# Binder Variants Against a Nucleoside Hydrolase Domain Protein

The target is an inosine/uridine-preferring nucleoside hydrolase domain-containing protein from Bacillota.

Target sequence: MTQRPFIIDCDTGTDDAIALMAAFGCPEIKVRAVTSVNGNVREEYTSANNLNLMEYLGIDVEVSRGATLPFYPRGNYYGTTHGRTGLGDVDLPDAQHSSFSKDMAPEVIRRIAAEENGELELLVVGPMTNIAIALSLYPQLKEQIKHIWFMGGAVKGGNVTSTAEFNIWVDPVAAKIVTESGIPLTMVGLDVTEKAVLGRKEEKELREYGSKASVLTADILEYMFKRCQGGGEDALMHDALALAAAVIPECLTCKETFLDVECRGEYTAGHTVTDLRGRMGKKPNASVAVELSLDIFKDWLVECIKRCGKA

Starting binder sequence: GVTPEEVVEYKKKYPKLFKKVPKDFYKQNGGLGFSPEEMELYLYRLQMNLVNMLKHKEAFDENN

Modelled complex:
């Protein structure tokens, strides 16, 4: 009975927190560490959210601070989407007994990759800055990391710009370093994550279940519904769908492709180039999720959240 | 803002870490398609990221 070892690198935000709770409810994986990164909010908030969440849930796991700025800095882009601290209007108590790792995220990744002897997988649900720093400092990681699952990019379109998805747009240089690494990659981009909804039915079920994780998830979902202008009832689980790609792959259809990242274009910086038709003559280096079976995903996600914190 | 003086300071404070910064980045990363000037900028930003991370870690540890 061997669990798959994971590090989860995240810019904890609203849906990041839900993805974390789901991951700790997955019997298939062992979360070795949670590494924090600048993204949805400043790293000081993302790392605090991670530490506070783990203590609130009674989860004993290494939590590290990480990169505070992208390689290619952009002006101030922090909005109010995730609330002031990144968790919407949810107030977690500050951790009283837990402390951050003495190691920063790139060192945590190096150490655990070595300990896991080629079996370590990464779930990356924020900008890829920590992974790119780790690969730059410790090139042996190219042989030690088994797979990278990431939330980011899009085959078509974007969200922060017409051509770019937020996680890639924040740090396109980091993403390009990862796509060139030779590590097996799966991109879970907007093409499927914009369909990955939970609604009021799931909120009610989780709230009635009554565990700390399920009630916290329901509270985050309620915040997300309020942001849906005009009384919408759908909350997008971008980051949890990237976890689902690793754990319950039958909920997604993926295609192999050559994948690269545009770093320079005035209109296209942060675009994920997915050569699905094979026009560029390049060897495939990634899988891209192109279809979602929503009911499978929703049922799996709710059950993972219910299991979170039962130990 | 990380200053050039802070980069020098932190290289002295954490010499083992900064020794890991690639010396021949262009040769090792020719697949990225970066020019020598772009590689120089990347290496500078890598070092700034390390300093910035370490500064935030030190400030947090002092307060907690």
């Amino acid at each position: 009975m061997t669990q798959r070892p994971f590090i989860i690198d995240c810019d904890t935000g609203t849906d990041d927190a839900i993805a974390l709770m789901a991951a700790f409810g997955c019997p298939e994986i062992k979360v070795r560490a949670v590494t924090s990164v600048n993204g949805n909010v400043r790293e000081e908030y993302t790392s605090a959210n991670n530490l506070n969440l783990m203590e609130y849930l009674g989860i004993d796991v290494e939590v590290s601070r990480g990169a505070t700025l992208p390689f290619y800095p952009r002006g101030n882009y922090y909005g109010t989407t995730h609330g002031r601290t990144g968790l919407g209007d949810v107030d977690l108590p500050d951790a009283q007994h837990s402390s951050f790792s003495k190691d920063m995220a790139p060192e945590v990744i190096r150490r655990i990759a070595a300990e896991e002897n080629g079996e370590l997988e990464l779930l990356v649900v924020g900008p890829m800055t920590n992974i790119a720093i780790a690969l730059s400092l410790y090139p042996q990681l190219k042989e030690q990391i088994k797979h990278i699952w990431f939330m980011g990019g899009a085959v078509k379109g974007g969200n922060v710009t017409s051509t770019a998805e937020f996680n890639i747009w924040v740090d396109p240089v980091a993403a390009k370093i990862v796509t060139e690494s030779g590590i097996p990659l799966t991109m879970v981009g907007l093409d499927v994550t914009e369909k990955a909804v939970l609604g009021r039915k799931e909120e009610k079920e989780l709230r009635e279940y009554g565990s700390k994780a399920s009630v916290l998830t329901a509270d985050i979902l309620e915040y997300m519904f309020k942001r849906c202008q005009g009384g919408g009832e759908d909350a997008l689980m971008h980051d949890a769908l990237a976890l689902a790609a690793a754990v319950i792959p039958e909920c997604l259809t993926c295609k192999e492709t050559f994948l690269d990242v545009e770093c320079r274009g005035e209109y296209t910086a942060g675009h994920t180039v997915t050569d699905l038709r094979g026009r560029m003559g390049k060897k495939p280096n990634a899988s891209v999720a192109v279809e979602l079976s929503l009911d499978i995903f929703k049922d799996w996600l709710v059950e993972c959240i219910k299991r979170c914190g039962k130990a | 803002g990380v200053t050039p003086e802070e980069v020098v300071e932190y290289k002295k404070k954490y010499p083992k870490l900064f020794k890991k910064v690639p010396k021949d980045f262009y040769k090792q990363n020719g697949g990225l398609g970066f020019s020598p000037e772009e590689m120089e900028l990347y290496l500078y930003r890598l070092q700034m990221n390390l300093v910035n991370m370490l500064k935030h870690k030190e400030a947090f540890d002092e307060n907690n």

All structures and binding outcomes described here were computed by models; none was measured in an experiment.

## The middle of helix 3

The first variant carried one substitution, Asn49 to Pro, and was a far poorer predicted binder than the starting design, which remained the baseline. Asn49 sat midway along the binder's third helix, against the target's Ile133. With proline there, the model no longer settled on a trustworthy placement of the binder. A likely reason is that proline disrupts the middle of a helix, which would disturb the neighboring contacts as well.

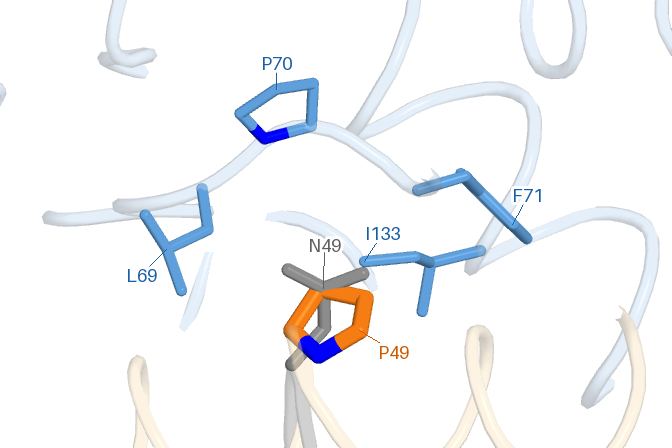
Close-up of Asn49 to Pro beside target residues Leu69, Pro70, Phe71 and Ile133, with the old side chain in gray, the new one in orange and the target in blue. The close-ups each come from a single predicted structure, whose polar contacts are dashed; the text counts only contacts that most of the models share.

The next variant combined Leu50 to Gln with Phe60 to Gly. Its predicted affinity was far lower, and the baseline stood. Leu50 had rested on the target's Leu137, while Phe60, near the end of the same helix, had only grazed Arg65 and Phe100. Again no reliable placement emerged. Polar glutamine probably suits a greasy neighbor like Leu137 less well than leucine does, but the pair was not separated, and glycine may have loosened the helix end.

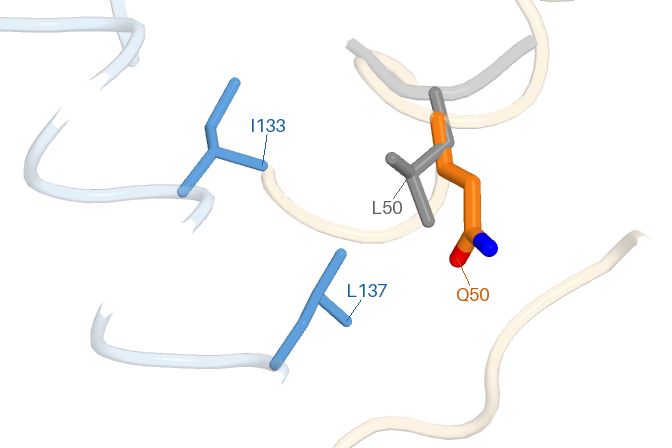
Close-up of Leu50 to Gln beside target residues Ile133 and Leu137.

## The amino terminus

Gly1 to Met gave a far better predicted binder and became the new baseline. Neither the glycine nor the methionine held a steady contact with the target, so the contacts do not explain the size of the gain directly. The differences lay elsewhere in the binder: Phe25 now packed on the target's Phe71, Phe34 reached Cys263, and the side chain of His56 hydrogen-bonded to the backbone of Ser101. Tyr42, in turn, lost its hydrogen bond to Ser136 and its packing on Ile177.

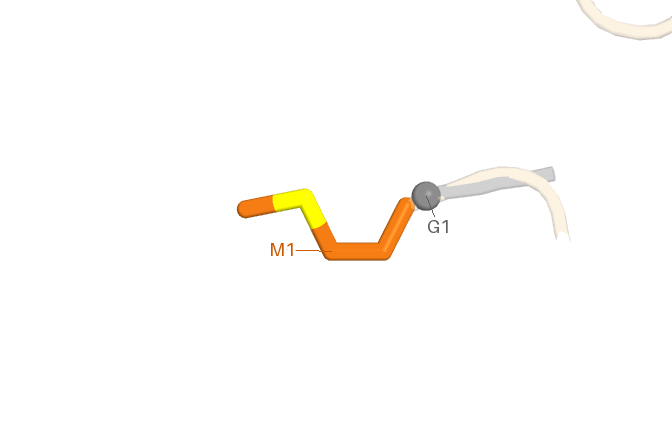
Close-up of Gly1 to Met, with the old binder laid onto the new pose and no target residue close enough to be drawn.

## Arg45, Phe25 and the end of helix 3

Leu17 to Ser and Arg45 to Leu were tested together, and this variant was a poorer predicted binder, so the baseline was kept. Leu17, in helix 2, had made only slight contact with Tyr138. Arg45, in helix 3, had packed on Leu69, Phe71 and Pro73 while its side chain hydrogen-bonded to the backbone of Pro70 and Phe71. Leucine kept only the packing on Phe71. Losing those polar contacts may account for the drop, since leucine cannot form them, though Ser17 could also have contributed.

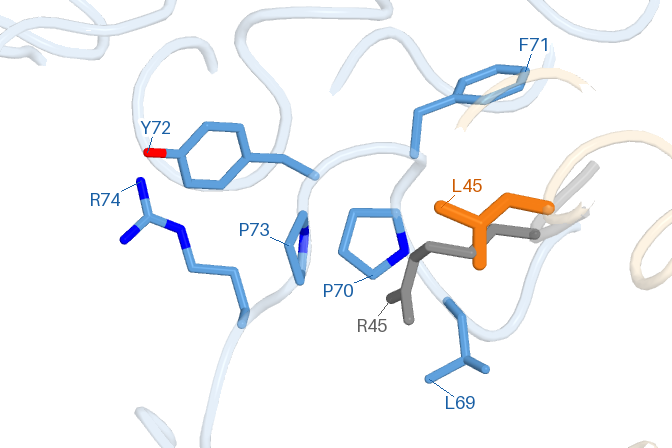
Close-up of Arg45 to Leu beside target residues Leu69, Pro70, Phe71, Tyr72, Pro73 and Arg74.

Phe25 to Leu and Phe60 to Glu, also made together, left predicted affinity about where it was, and neither was carried forward. Phe25 in helix 2 had packed on Phe71 and Ile177; the smaller leucine only brushed Ser136. Phe60 had packed on Lys102, whereas Glu60 lightly touched Phe100. New packing by Asn52, Met53 and Leu54 on Thr68, Gly66 and Met104 may have offset these losses.

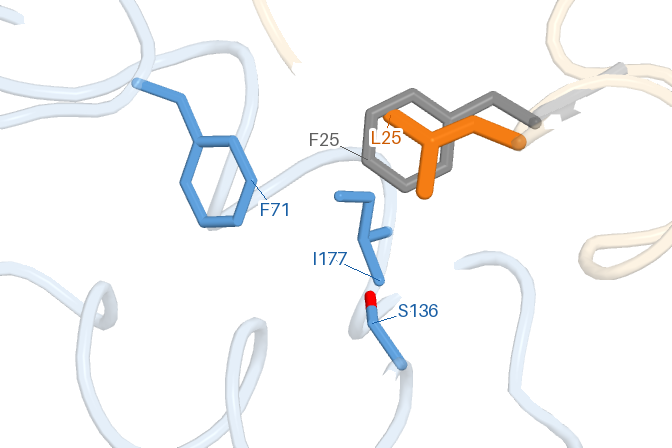
Close-up of Phe25 to Leu beside target residues Phe71, Ser136 and Ile177.

His56 to Tyr, on its own, was likewise predicted to bind about as well as the baseline, which did not change. His56 had packed on Arg65, Lys102 and Met104 and hydrogen-bonded to the backbone of Ser101. Tyr56 kept the packing on Arg65 and Met104 but lost the rest. Both side chains are aromatic, which may be why the exchange was nearly neutral.

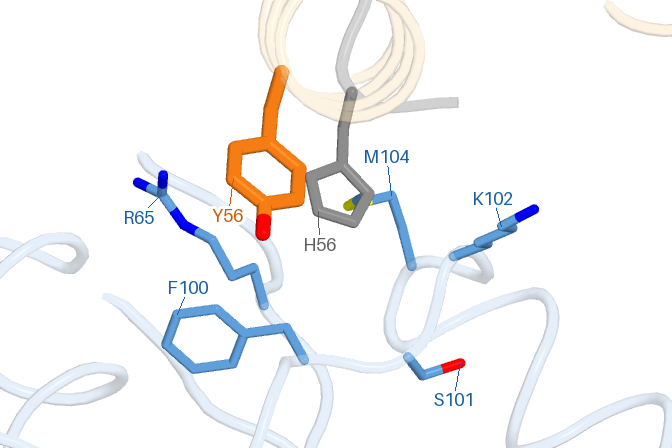
Close-up of His56 to Tyr beside target residues Arg65, Phe100, Ser101, Lys102 and Met104.

## The Phe34 loop and its helix 3 neighbors

The variant with Phe34 to Val and Leu46 to Met was roughly level with the baseline in predicted binding, and it was set aside. Phe34, in the loop before helix 3, had covered Val173, Lys176 and Cys263; valine packed on Arg264 instead. At position 46, methionine held leucine's contacts with Phe71 and Ile133 and added Ser136 and Leu137. That broader greasy contact may have made up for the smaller side chain at position 34.

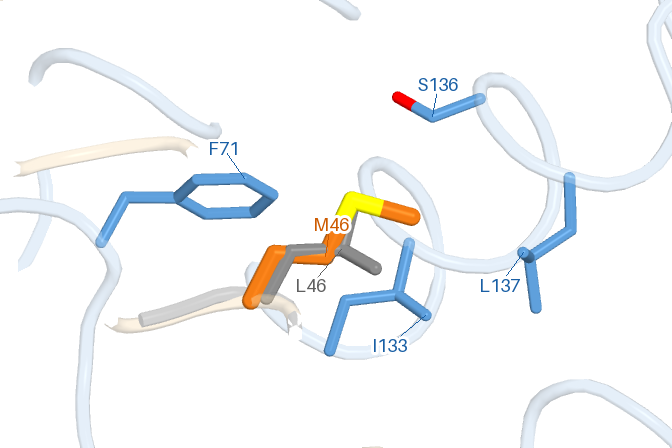
Close-up of Leu46 to Met beside target residues Phe71, Ile133, Ser136 and Leu137.

Phe34 to Thr was then paired with Leu50 to Lys, and predicted affinity was far lower, leaving the baseline in place. Threonine only skimmed Arg264, Lys50 hardly met Leu137, and the whole binder shifted on the target. Lys20 lost Leu137 and Tyr138, while Phe25 lost Phe71. A charged lysine is probably a poor partner for Leu137, yet the shared outcome cannot be assigned to either substitution.

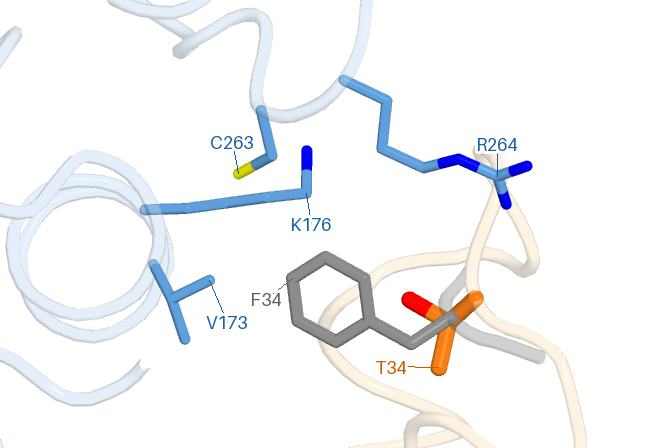
Close-up of Phe34 to Thr beside target residues Val173, Lys176, Cys263 and Arg264.

Asn49 to Ile, made with Phe60 to Val, produced a poorer predicted binder, and the baseline was retained. In that baseline, Asn49 packed on Ala67, Leu69 and Ile133, and its side chain hydrogen-bonded to Thr68 and to the backbone of Thr68 and Leu69. Isoleucine kept only Ile133. Val60 lost the packing on Lys102. The missing hydrogen bonds are a plausible cause, because isoleucine's side chain cannot make them, but Val60 may have played a part.

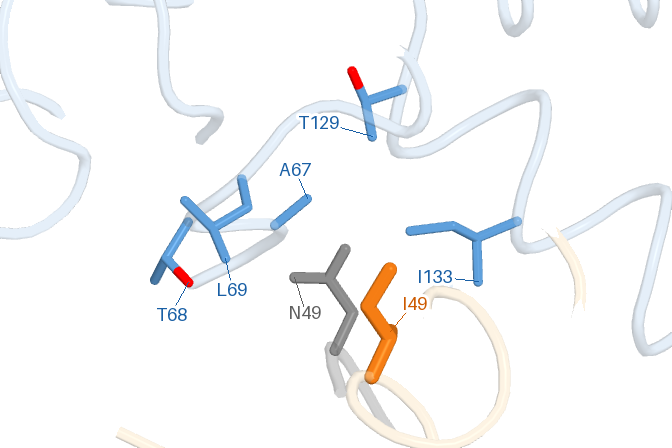
Close-up of Asn49 to Ile beside target residues Ala67, Thr68, Leu69, Thr129 and Ile133.

## Positions 52 and 56 beside Met104

Asn52 to His and His56 to Tyr, introduced together, gave a better predicted binder and formed the new baseline. Asn52 had hydrogen-bonded to Thr68; His52 packed on Met104 instead. Tyr56 this time matched all of His56's contacts, including the hydrogen bond to the backbone of Ser101. Since Tyr56 alone had been neutral, the gain seems to depend on His52 or on the pairing, perhaps through added packing on Met104.

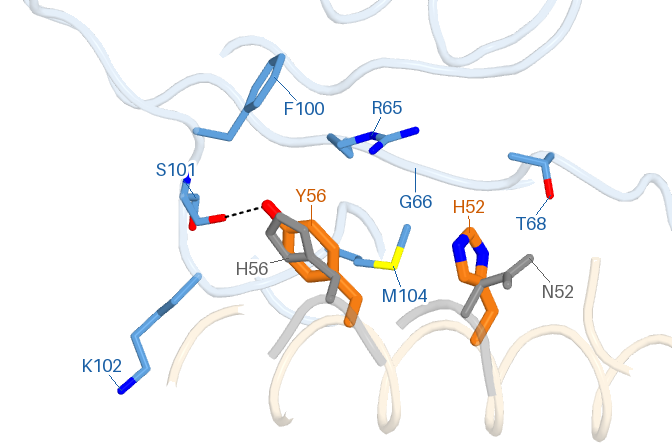
Close-up of Asn52 to His and His56 to Tyr beside target residues Arg65, Gly66, Thr68, Phe100, Ser101, Lys102 and Met104.

## Helix 2, the following loop and Lys57

Asn29 to Asp combined with Gly33 to Trp was a far poorer predicted binder, so the baseline stayed. Asn29, in helix 2, had packed on Ile177; Asp29 formed a salt bridge with the target's Lys282. Gly33, in the loop, had hydrogen-bonded through its backbone to Arg264, a contact that vanished as tryptophan packed on Lys176 and Ile177. Tryptophan's bulk may have been hard to fit there, although the two changes were never tested apart.

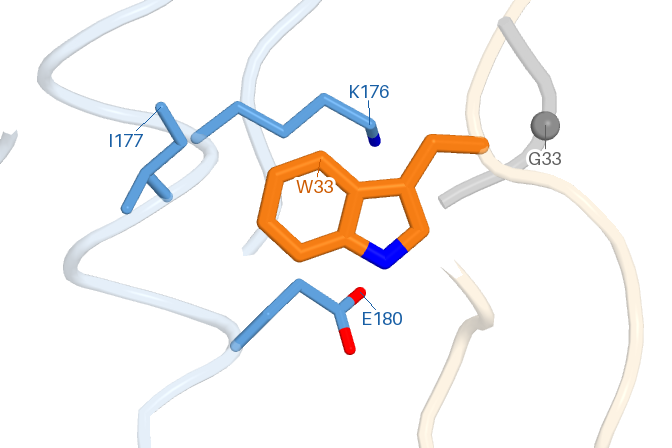
Close-up of Gly33 to Trp beside target residues Lys176, Ile177 and Glu180.

Met48 to Leu with Lys57 to Glu also had far lower predicted affinity, and the baseline was unchanged. Met48 had packed on Leu69, a contact Leu48 did not keep. Lys57 had paired with Asp103 in a salt bridge; Glu57 paired with Arg65 and packed on Met104, and the binder's pose shifted. Reversing the charge beside Asp103 probably hurt, but Leu48 may share the blame.

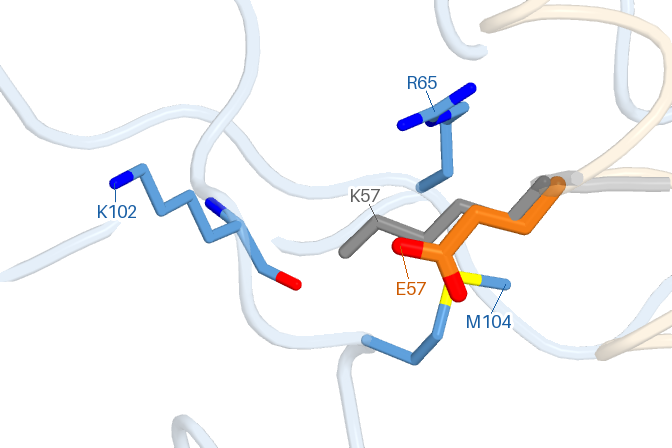
Close-up of Lys57 to Glu, with the old binder laid onto the new pose, beside target residues Arg65, Lys102 and Met104.

## Position 29 beside Ser136

Asn29 to Tyr and Ala59 to Glu together made a better predicted binder, which became the new baseline. Tyr29 kept the packing on Ile177, added packing on Ser136 and hydrogen-bonded to that same serine. Position 59, in helix 3, had no steady target contact before or after. The larger aromatic side chain, with its hydroxyl, offers a likely reason for the gain, though a contribution from Glu59 was not ruled out.

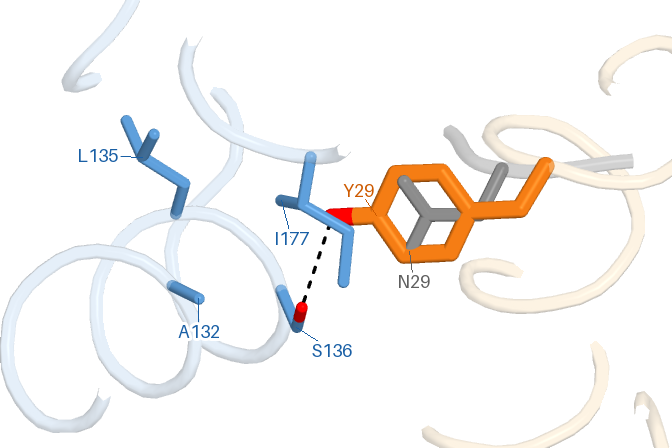
Close-up of Asn29 to Tyr beside target residues Ala132, Leu135, Ser136 and Ile177.

## The Phe71 face of helix 3

Leu46 to Ala and Met48 to His, tried together, gave a poorer predicted binder, and the baseline held. Leu46 had packed on Phe71, Ile133, Ser136 and Leu137, but alanine reached only Phe71. His48 preserved Met48's packing on Leu69. The shortened side chain at position 46 is therefore the likelier weakness, without being proven so.

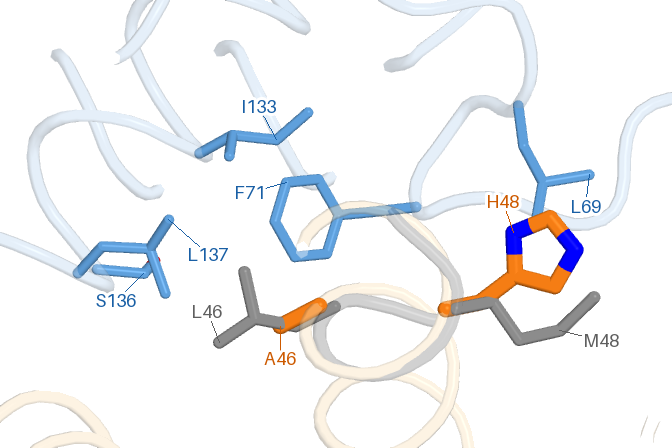
Close-up of Leu46 to Ala and Met48 to His beside target residues Leu69, Phe71, Ile133, Ser136 and Leu137.

His52 to Val left predicted affinity essentially unchanged, and His52 was kept. Both side chains packed on Met104, which suggests that nonpolar contact, rather than anything special to histidine, is what counted at this position.

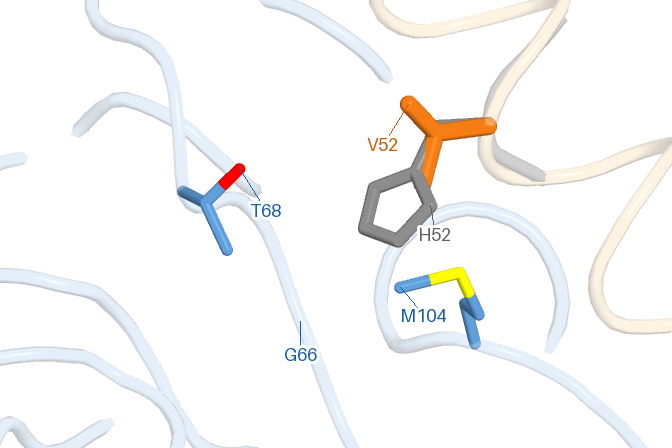
Close-up of His52 to Val beside target residues Gly66, Thr68 and Met104.

Tyr42 to Phe was also predicted to bind about as well as the baseline, and it was not adopted. Both aromatic rings packed on Phe71 and Val173. Tyrosine's hydroxyl had no hydrogen bond to the target in this baseline, so its removal would be expected to cost little.

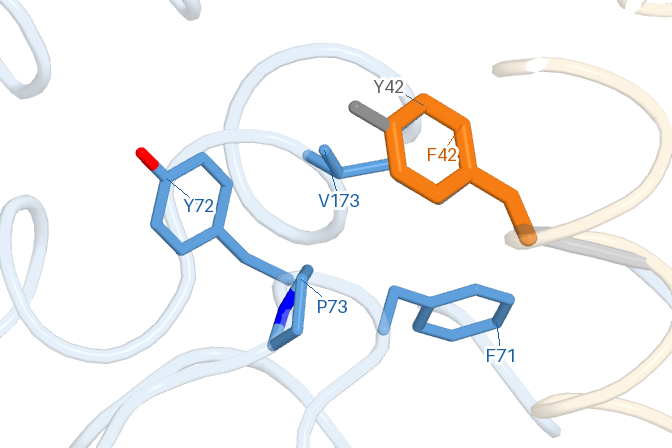
Close-up of Tyr42 to Phe beside target residues Phe71, Tyr72, Pro73 and Val173.

## The overall best design

The best design carried Gly1 to Met, Asn29 to Tyr, Asn52 to His, His56 to Tyr and Ala59 to Glu. It was a far better predicted binder than the starting design, and its modelled interface was confident.

Final binder sequence: MVTPEEVVEYKKKYPKLFKKVPKDFYKQYGGLGFSPEEMELYLYRLQMNLVHMLKYKEEFDENN

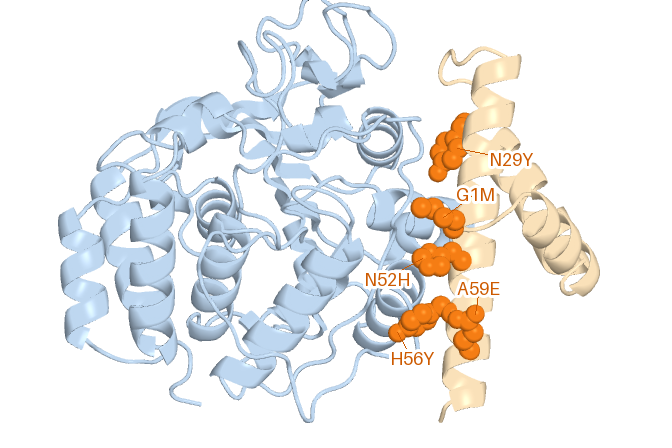
The whole final complex, with the target in pale blue, the binder in pale orange and the side chains that differ from the start shown as orange spheres.

## What this target wants from a binder

The predictions favored a third helix that presents greasy side chains to Phe71, Ile133 and Leu137. Position 46 appeared to want leucine or methionine rather than alanine, and position 50 leucine rather than glutamine or lysine, though each unfavorable change there came with a partner. Position 42 accepted either tyrosine or phenylalanine.

Polar contacts mattered around that core. Arg45 and Asn49 reached the backbone of the 68 to 71 stretch, and their replacements fared worse; proline at 49 did so on its own. Lys57 suited Asp103, and a negative charge there is best avoided, with the caveat that it was tested alongside another change.

Near Met104, histidine or valine served at position 52, and an aromatic residue worked at position 56. Tyrosine at position 29 was favored beside Ser136 and Ile177, while glycine at 33 looked safer than tryptophan; both readings come from paired changes. Phe60 seemed less critical, since glutamate there was tolerated in one pairing. The large predicted benefit of Met1 is a reminder that some gains have no visible explanation at the interface.